# Side-chain edits in a minibinder against an AbiEii/AbiGii family toxin

The target was a bacterial nucleotidyl transferase of the AbiEii/AbiGii toxin family.

Target sequence: MKKTLAAVNQMLELGIITDYAIGGGMAAMFYMEPVLTYDLDIFCVLPGEEKGLNILAPIYEWADQAGYKTFREHLLIEGLPVQFIPVYNDLVREAVEKAVGKKIGPLKARVVAPEYLVAIMLQTARKKDAVNALKMLEEAKIDRRALSKILKKYGLAAKFSALEGPL

Starting binder sequence: MSLEELRDEAEAAADRPGPLVSGPKNLSAVAMFEIALMNSPNESIRLLRKYYDEYQANPSYFSEKVEPMVQAFKAYLRELEREYQ

The predicted pose of the binder on its target:
């Protein structure tokens, strides 16, 4: 993971991306007991005017020039499958803006804060996301006031209530 | 097919290996269709409509191997629209 994150930080230095935060299962491992995950999800902000279907093309062009292989839409960066996810809505944009700094050995990384992880998990609404959101609420140090504010802002309060009730 | 079955079919179509190694444009398109699923139903509808319309405006810009995935996502979009609009 260290070499992979070093490459992502290099992308930031080179201006291929202008901001990022680690999301998904790898981000959750900073706040709760490890879940089985092999992918690195990187929420990212891109500098160009590319939009729609082509927004990630500059990342795939960079990876090709760097000699990194692809498998489907994932990039194999230093032995780890990486999925780059451009900020696709205001919730994810805010999650990246408010990402927290974490140290991984000598490296600095940006990670989605636990309240935003819960909100994003509720928004994607997959079965595994509901399980992980409940686990986060049980195990992680969650600021419930901040979470409630985020959920209300992004229209997720009803989904959150359904998750916890009939708890 | 249920909404869940159509979502699973679209995800499976996006995960198909092989011709999708045809370059940055096709890889970006596959990724963006999958990312549309990471949303509330109304936001998924908005994104899938946008991406489907963009694809249909110039399908020859992409590999022909992308077409089956796009049609799987269109089937999911149609059922989402039926349930939420």
């Amino acid at each position: 993971m260290k070499k992979t994150l070093a490459a992502v930080n290099q992308m930031l230095e080179l201006g291929i991306i202008t901001d990022y935060a680690i999301g998904g299962g790898m981000a959750a491992m900073f706040y709760m007991e490890p879940v089985l995950t092999y992918d690195l999800d990187i929420f990212c902000v891109l500098p160009g005017e590319e939009k729609g279907l082509n927004i990630l093309a500059p990342i795939y062009e960079w990876a090709d020039q760097a000699g990194y292989k692809t498998f489907r839409e994932h990039l194999l960066i230093e032995g780890l499958p990486v999925q780059f996810i451009p900020v696709y809505n205001d919730l994810v944009r805010e999650a990246v803006e408010k990402a927290v700094g974490k140290k991984i050995g000598p490296l600095k990384a940006r990670v989605v804060a636990p309240e935003y992880l819960v909100a994003i998990m509720l928004q994607t609404a997959r079965k595994k996301d509901a399980v992980n959101a409940l686990k986060m609420l049980e195990e992680a140090k969650i600021d419930r006031r901040a979470l409630s504010k985020i959920l209300k802002k992004y229209g997720l309060a009803a989904k959150f209530s359904a998750l916890e009730g009939p708890l | 097919m249920s909404l869940e079955e159509l979502r699973d079919e679209a995800e499976a179509a996006a995960d198909r290996p092989g011709p999708l190694v045809s370059g940055p444009k096709n890889l970006s398109a596959v990724a963006m269709f999958e990312i549309a699923l990471m949303n509330s139903p109304n936001e998924s509808i908005r994104l899938l409509r946008k991406y489907y319309d963009e694809y249909q405006a110039n399908p020859s810009y992409f590999s022909e191997k992308v077409e089956p995935m796009v049609q799987a996502f269109k089937a999911y979009l149609r059922e989402l629209e039926r349930e939420y609009q």

All structures and effects on binding were computational predictions, not measurements.

1. The F62L mutation compromised predicted affinity for the target. F62, in a binder loop, had rested against the target's L53, whereas leucine made no steady contact with the target. The binder's K25 gained a contact with target N54, but this evidently did not compensate. An aromatic ring probably reached L53 more easily than the smaller leucine could. The starting design remained the running best.

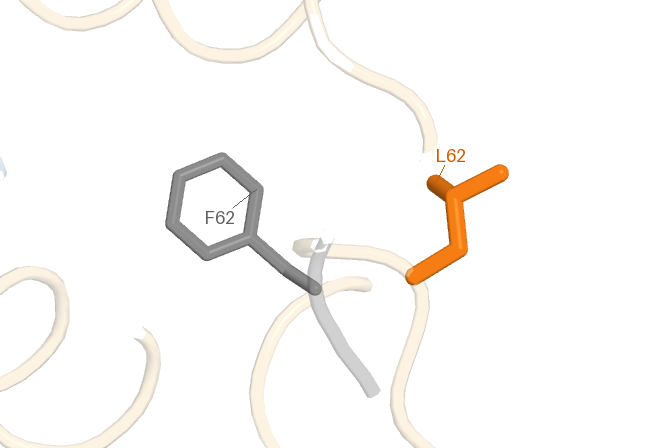
F62L, with the old binder laid onto the new pose, the old side chain in gray and the new in orange; target residues, blue in close-ups, are too distant to appear here. In every panel, a dashed line is a polar contact in that particular model; the description keeps to bonds found in a majority of the models.

2. Where L27Q and Y55R were made together, the binder's predicted affinity fell sharply. L27, in helix 2, had packed against target Y60 and T70, while Y55, in helix 3, had only grazed target L53. The variant could not be placed on the target with confidence and was dropped. A polar amide may have spoiled the nonpolar packing at position 27, or arginine may have disturbed helix 3, but the two effects could not be separated.

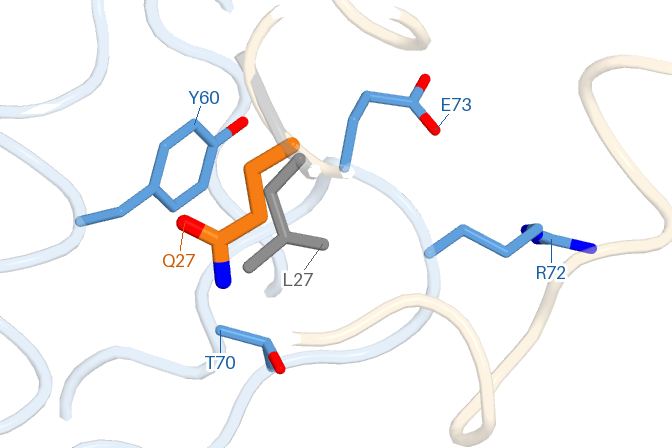
L27Q, with the variant laid onto the earlier pose, beside target Y60, T70, R72 and E73.

3. The E34F substitution greatly reduced modelled affinity for the target. E34, in helix 2, had sat close to another negative charge, the target's E73. Phenylalanine removed that pairing and lay against E73, but the binder's S28 lost its hydrogen bond to the backbone of target I55 and its contact with target Y60. A bulky nonpolar ring was probably a poor neighbor for a carboxylate and may have shifted the helix. The edit was not kept.

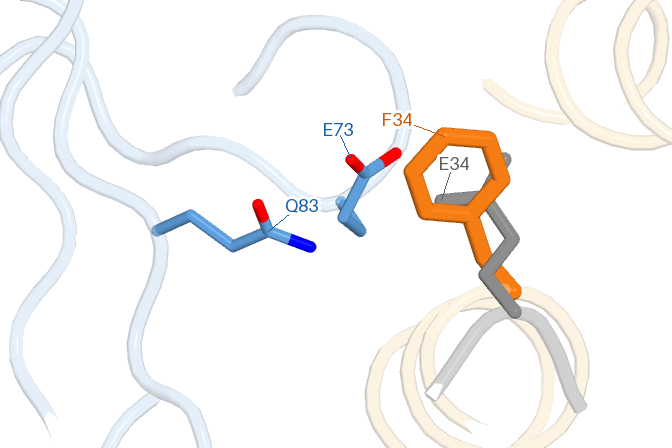
E34F beside target E73 and Q83.

4. The E43L mutation severely compromised computed affinity. E43, in helix 3, had made only glancing contact with target Y88, yet the leucine variant had no reliable bound pose and was set aside. So marginal a contact did not explain so large a loss, although the position may have needed a polar side chain.

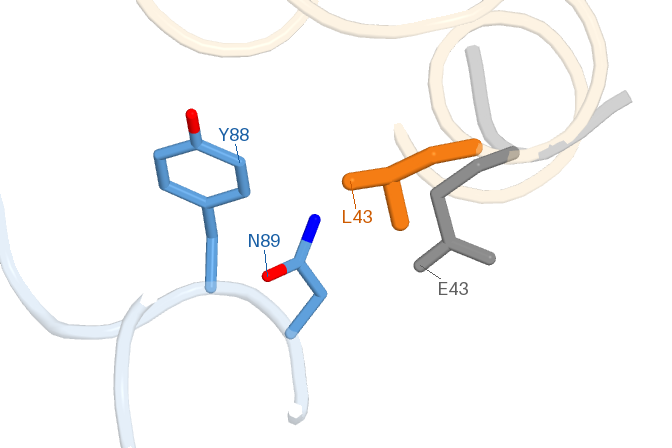
E43L, with the variant laid onto the earlier pose, beside target Y88 and N89.

5. Where E54L was made, the binder's expected affinity dropped steeply. E54, in helix 3, had lain against target G52 and L53 and formed a hydrogen bond to the backbone of L53. With leucine, the position of the binder became uncertain. A hydrocarbon side chain cannot form such a bond, which suggested that this target loop needed a polar partner as well as nonpolar cover. E54 was retained.

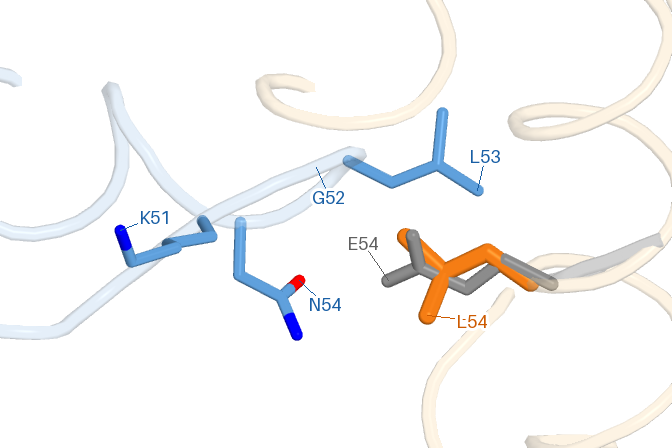
E54L, with the variant laid onto the earlier pose, beside target K51, G52, L53 and N54.

6. The P24I substitution reduced predicted affinity for the target. Isoleucine at this helix 2 position touched the same target residues as proline: A57, Y60 and E61. The differences lay further along the helix, where S28 lost its hydrogen bond to the backbone of target I55 and its contact with A57, and binder I35 parted from target P86. The cost in this design therefore seemed to come from a small shift of the helix. The edit was not carried forward.

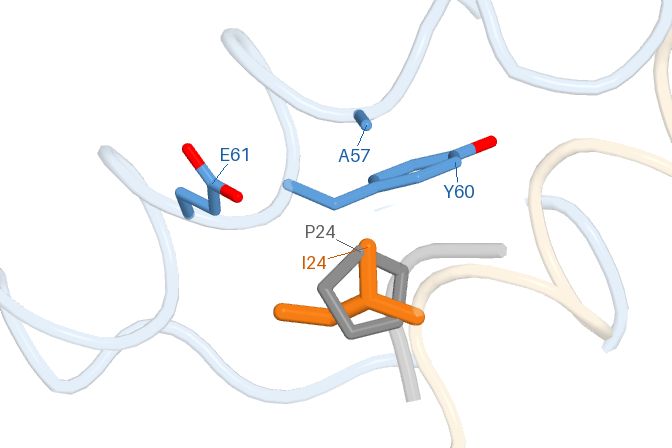
P24I beside target A57, Y60 and E61.

7. The A31Y mutation weakened modelled binding. A31, in helix 2, had touched only target E73. Tyrosine also reached target L56 and Q83 and formed a hydrogen bond to Q83, but the binder's M38 lost its packing against target I85 and its backbone hydrogen bond to Y88. The large ring may have made its own contacts at the price of lifting the end of the helix away. Alanine was kept.

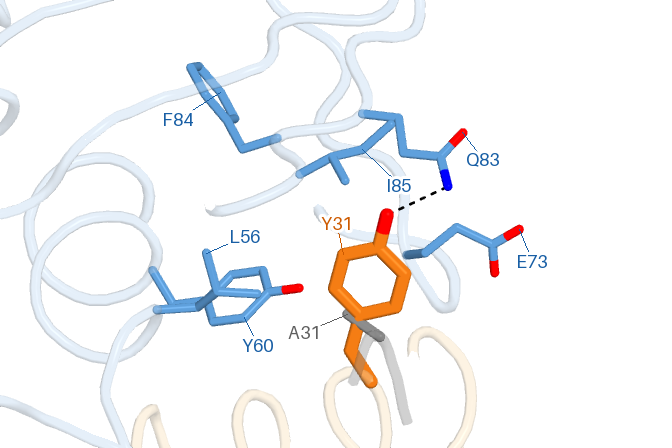
A31Y among target L56, Y60, E73, Q83, F84 and I85.

8. Where S28E was made, the binder's computed affinity fell a long way. S28, in helix 2, had formed hydrogen bonds to the target backbone at L53, I55 and L56 while nestling against N54, L56, A57 and Y60. No dependable complex emerged with glutamate. It was probably too long for this close-fitting site, and its carboxylate could not donate a hydrogen bond as the serine hydroxyl could. The starting design was still the running best.

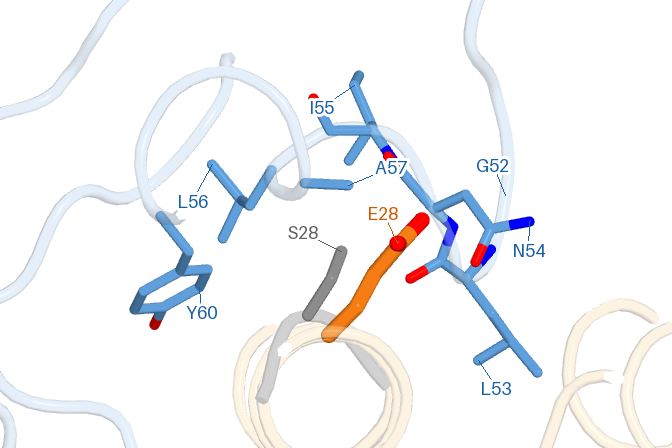
S28E, with the variant laid onto the earlier pose, beside target G52 through A57 and Y60.

9. The N39P mutation greatly boosted predicted affinity for the target. N39, in the loop after helix 2, had packed against target Y88 and formed a hydrogen bond to N89; proline kept only the Y88 contact. The binder's E43 now touched target N89 and took over the hydrogen bonding, while binder M38 exchanged its backbone hydrogen bond to target Y88 for one to T124. Binder S28 lost its bond to target I55, and binder I35 its contact with target P86. Proline restricts the backbone and may have held the loop in a shape that suited this arrangement. The variant became the running best.

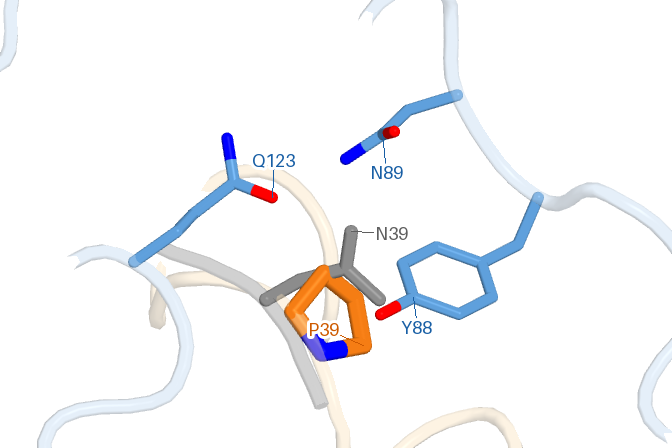
N39P beside target Y88, N89 and Q123.

10. The P19E substitution enhanced expected affinity. Neither proline nor glutamate at this helix 1 position held a steady contact with the target in this comparison, so the contacts did not explain the gain. Replacing proline restores a backbone NH group, which may have steadied the helix. P19E joined N39P in the running best.

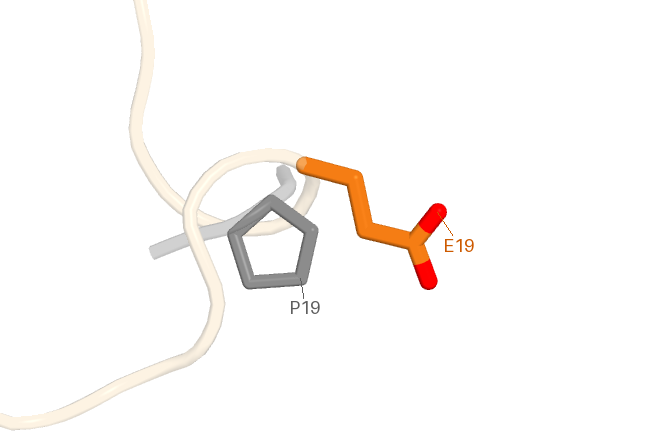
P19E, with no target residue near enough to be drawn.

11. Where A31F and Y51V were made together, the binder's predicted affinity plunged. A31, in helix 2, had touched target E73, and Y51, in helix 3, had covered target G52 and L53. The variant's pose was too uncertain for new contacts to be assigned. Phenylalanine may have crowded position 31, as tyrosine seemed to in trial 7, and valine may have been too short to cover the target loop. Neither edit could be blamed alone, and both were discarded.

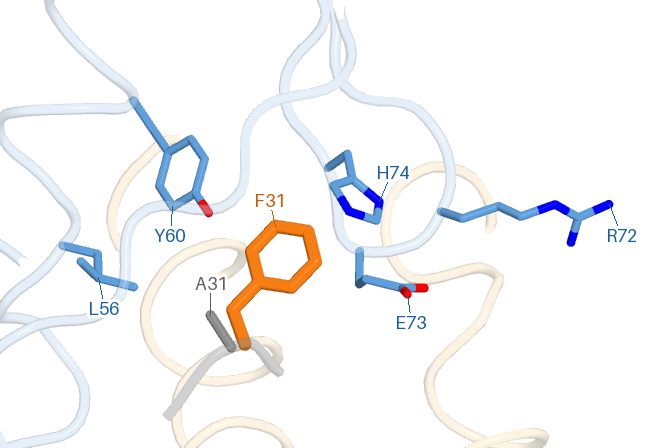
A31F among target L56, Y60, R72, E73 and H74.

12. The E34K substitution enhanced computed affinity for the target. Glutamate in helix 2 had placed a negative charge near target E73, whereas lysine lay against E73 and formed a salt bridge with it. Phenylalanine had also removed the like charge in trial 3 but had fared much worse, so the benefit probably came from supplying an opposite charge on a flexible side chain. E34K was added to the running best.

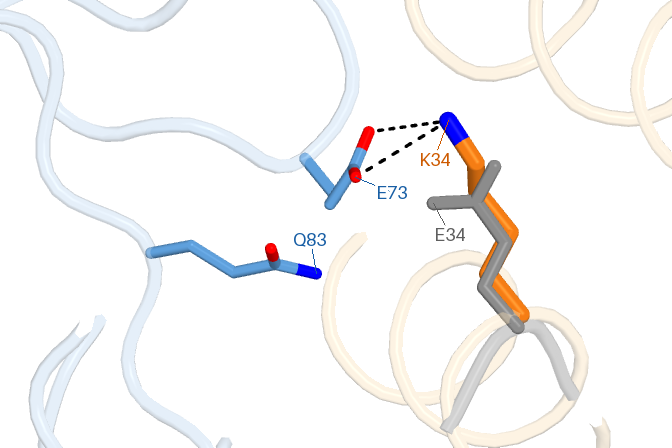
E34K beside target E73 and Q83.

13. The F62Y mutation left predicted affinity about the same. Tyrosine preserved this loop position's contact with target L53 and added a hydrogen bond to target N54, while the binder's neighboring Y61 lost its contact with N54. The gain and loss may have offset each other. Set beside the leucine of trial 1, the result suggested that the aromatic ring was the important feature. The running best was unchanged.

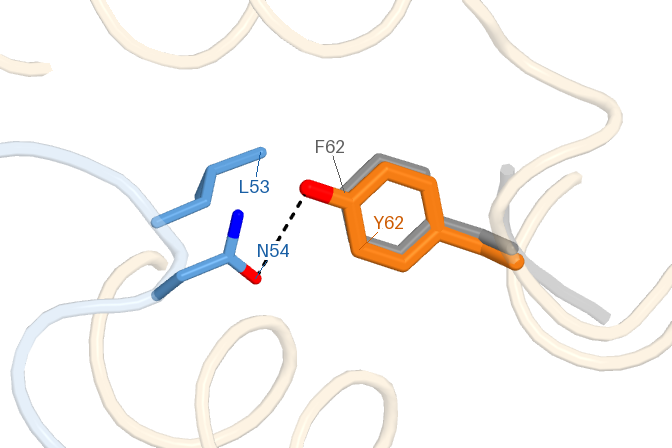
F62Y beside target L53 and N54.

14. Where P17A and F62Y were made together, the binder's modelled affinity climbed. Position 17, in helix 1, had no steady target contact as either proline or alanine. Y62 again packed against target L53 and formed a hydrogen bond to N54, and binder Y61 again lost its N54 contact. Because F62Y alone had been neutral on the same design, the gain appeared to depend on P17A, by itself or in concert with the tyrosine. The contacts offered no reason, though alanine generally suits a helix better than proline. Both edits entered the running best.

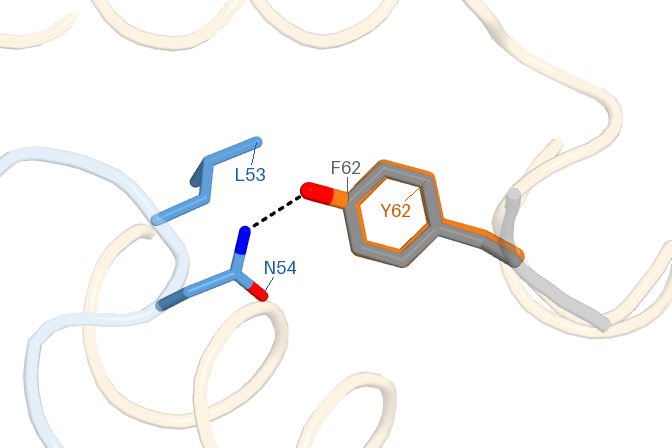
F62Y in the paired variant, beside target L53 and N54.

15. The S40T substitution was essentially neutral with respect to predicted affinity. S40, in the loop between helices 2 and 3, had just brushed target Q123, and threonine, with its extra methyl group, packed against it. This small addition beside a polar side chain apparently contributed little. The running best kept serine.

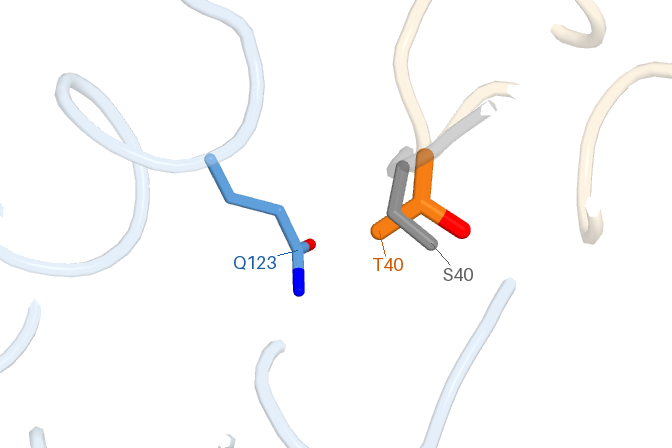
S40T beside target Q123.

16. The P24I mutation, made this time on the current running best, left computed affinity roughly unchanged. Isoleucine again matched the contacts of proline with target A57, Y60 and E61. The binder's R7 gained a hydrogen bond to the backbone of target T124, while binder E19 lost a contact it had by then acquired with target F71, and binder S28 lost its packing against target N54 and L56. Comparison with trial 6 suggested that the cost of this edit depended on the surrounding design. It helped in neither setting and was not kept.

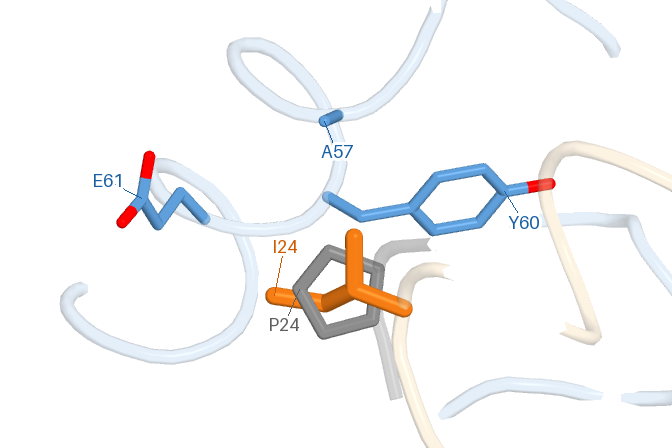
P24I beside target A57, Y60 and E61.

The best design overall came from trial 14. It carried P17A, P19E, E34K, N39P and F62Y, had a confidently modelled interface, and was predicted to bind far better than the starting design.

Final binder sequence: MSLEELRDEAEAAADRAGELVSGPKNLSAVAMFKIALMPSPNESIRLLRKYYDEYQANPSYYSEKVEPMVQAFKAYLRELEREYQ

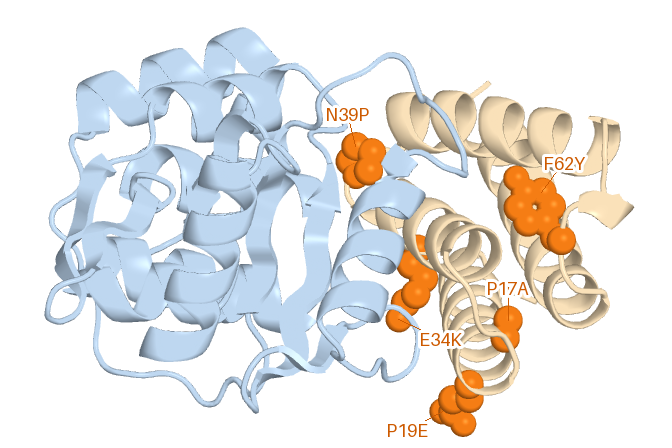
The whole final complex, with the target in pale blue, the binder in pale orange and the side chains that differ from the start as orange spheres.

The predictions favored a binder that enclosed the target's L53 loop with both nonpolar and polar groups. The binder's A29, M32, F33, Y51 and an aromatic residue at position 62 surrounded L53, while the small hydroxyl side chain of S28, the backbone of A29 and the carboxylate of E54 formed hydrogen bonds to the target backbone. Along binder helix 2, P24 and L27 met target Y60, and the nonpolar I35 and M38 covered target I85 and Y88. Proline was favored at binder position 39, with the polar E43 nearby to engage target N89.

Near the target's R72 and E73, the predictions favored complementary charges. Binder K34 paired with E73, and in the final model binder D15 and E19 both formed salt bridges with R72. Replacing the helix 1 prolines also appeared helpful. The predictions disfavored bulky rings at binder positions 31 and 34, a long charged side chain at 28, and leucine in place of E43, E54 or the aromatic residue at 62.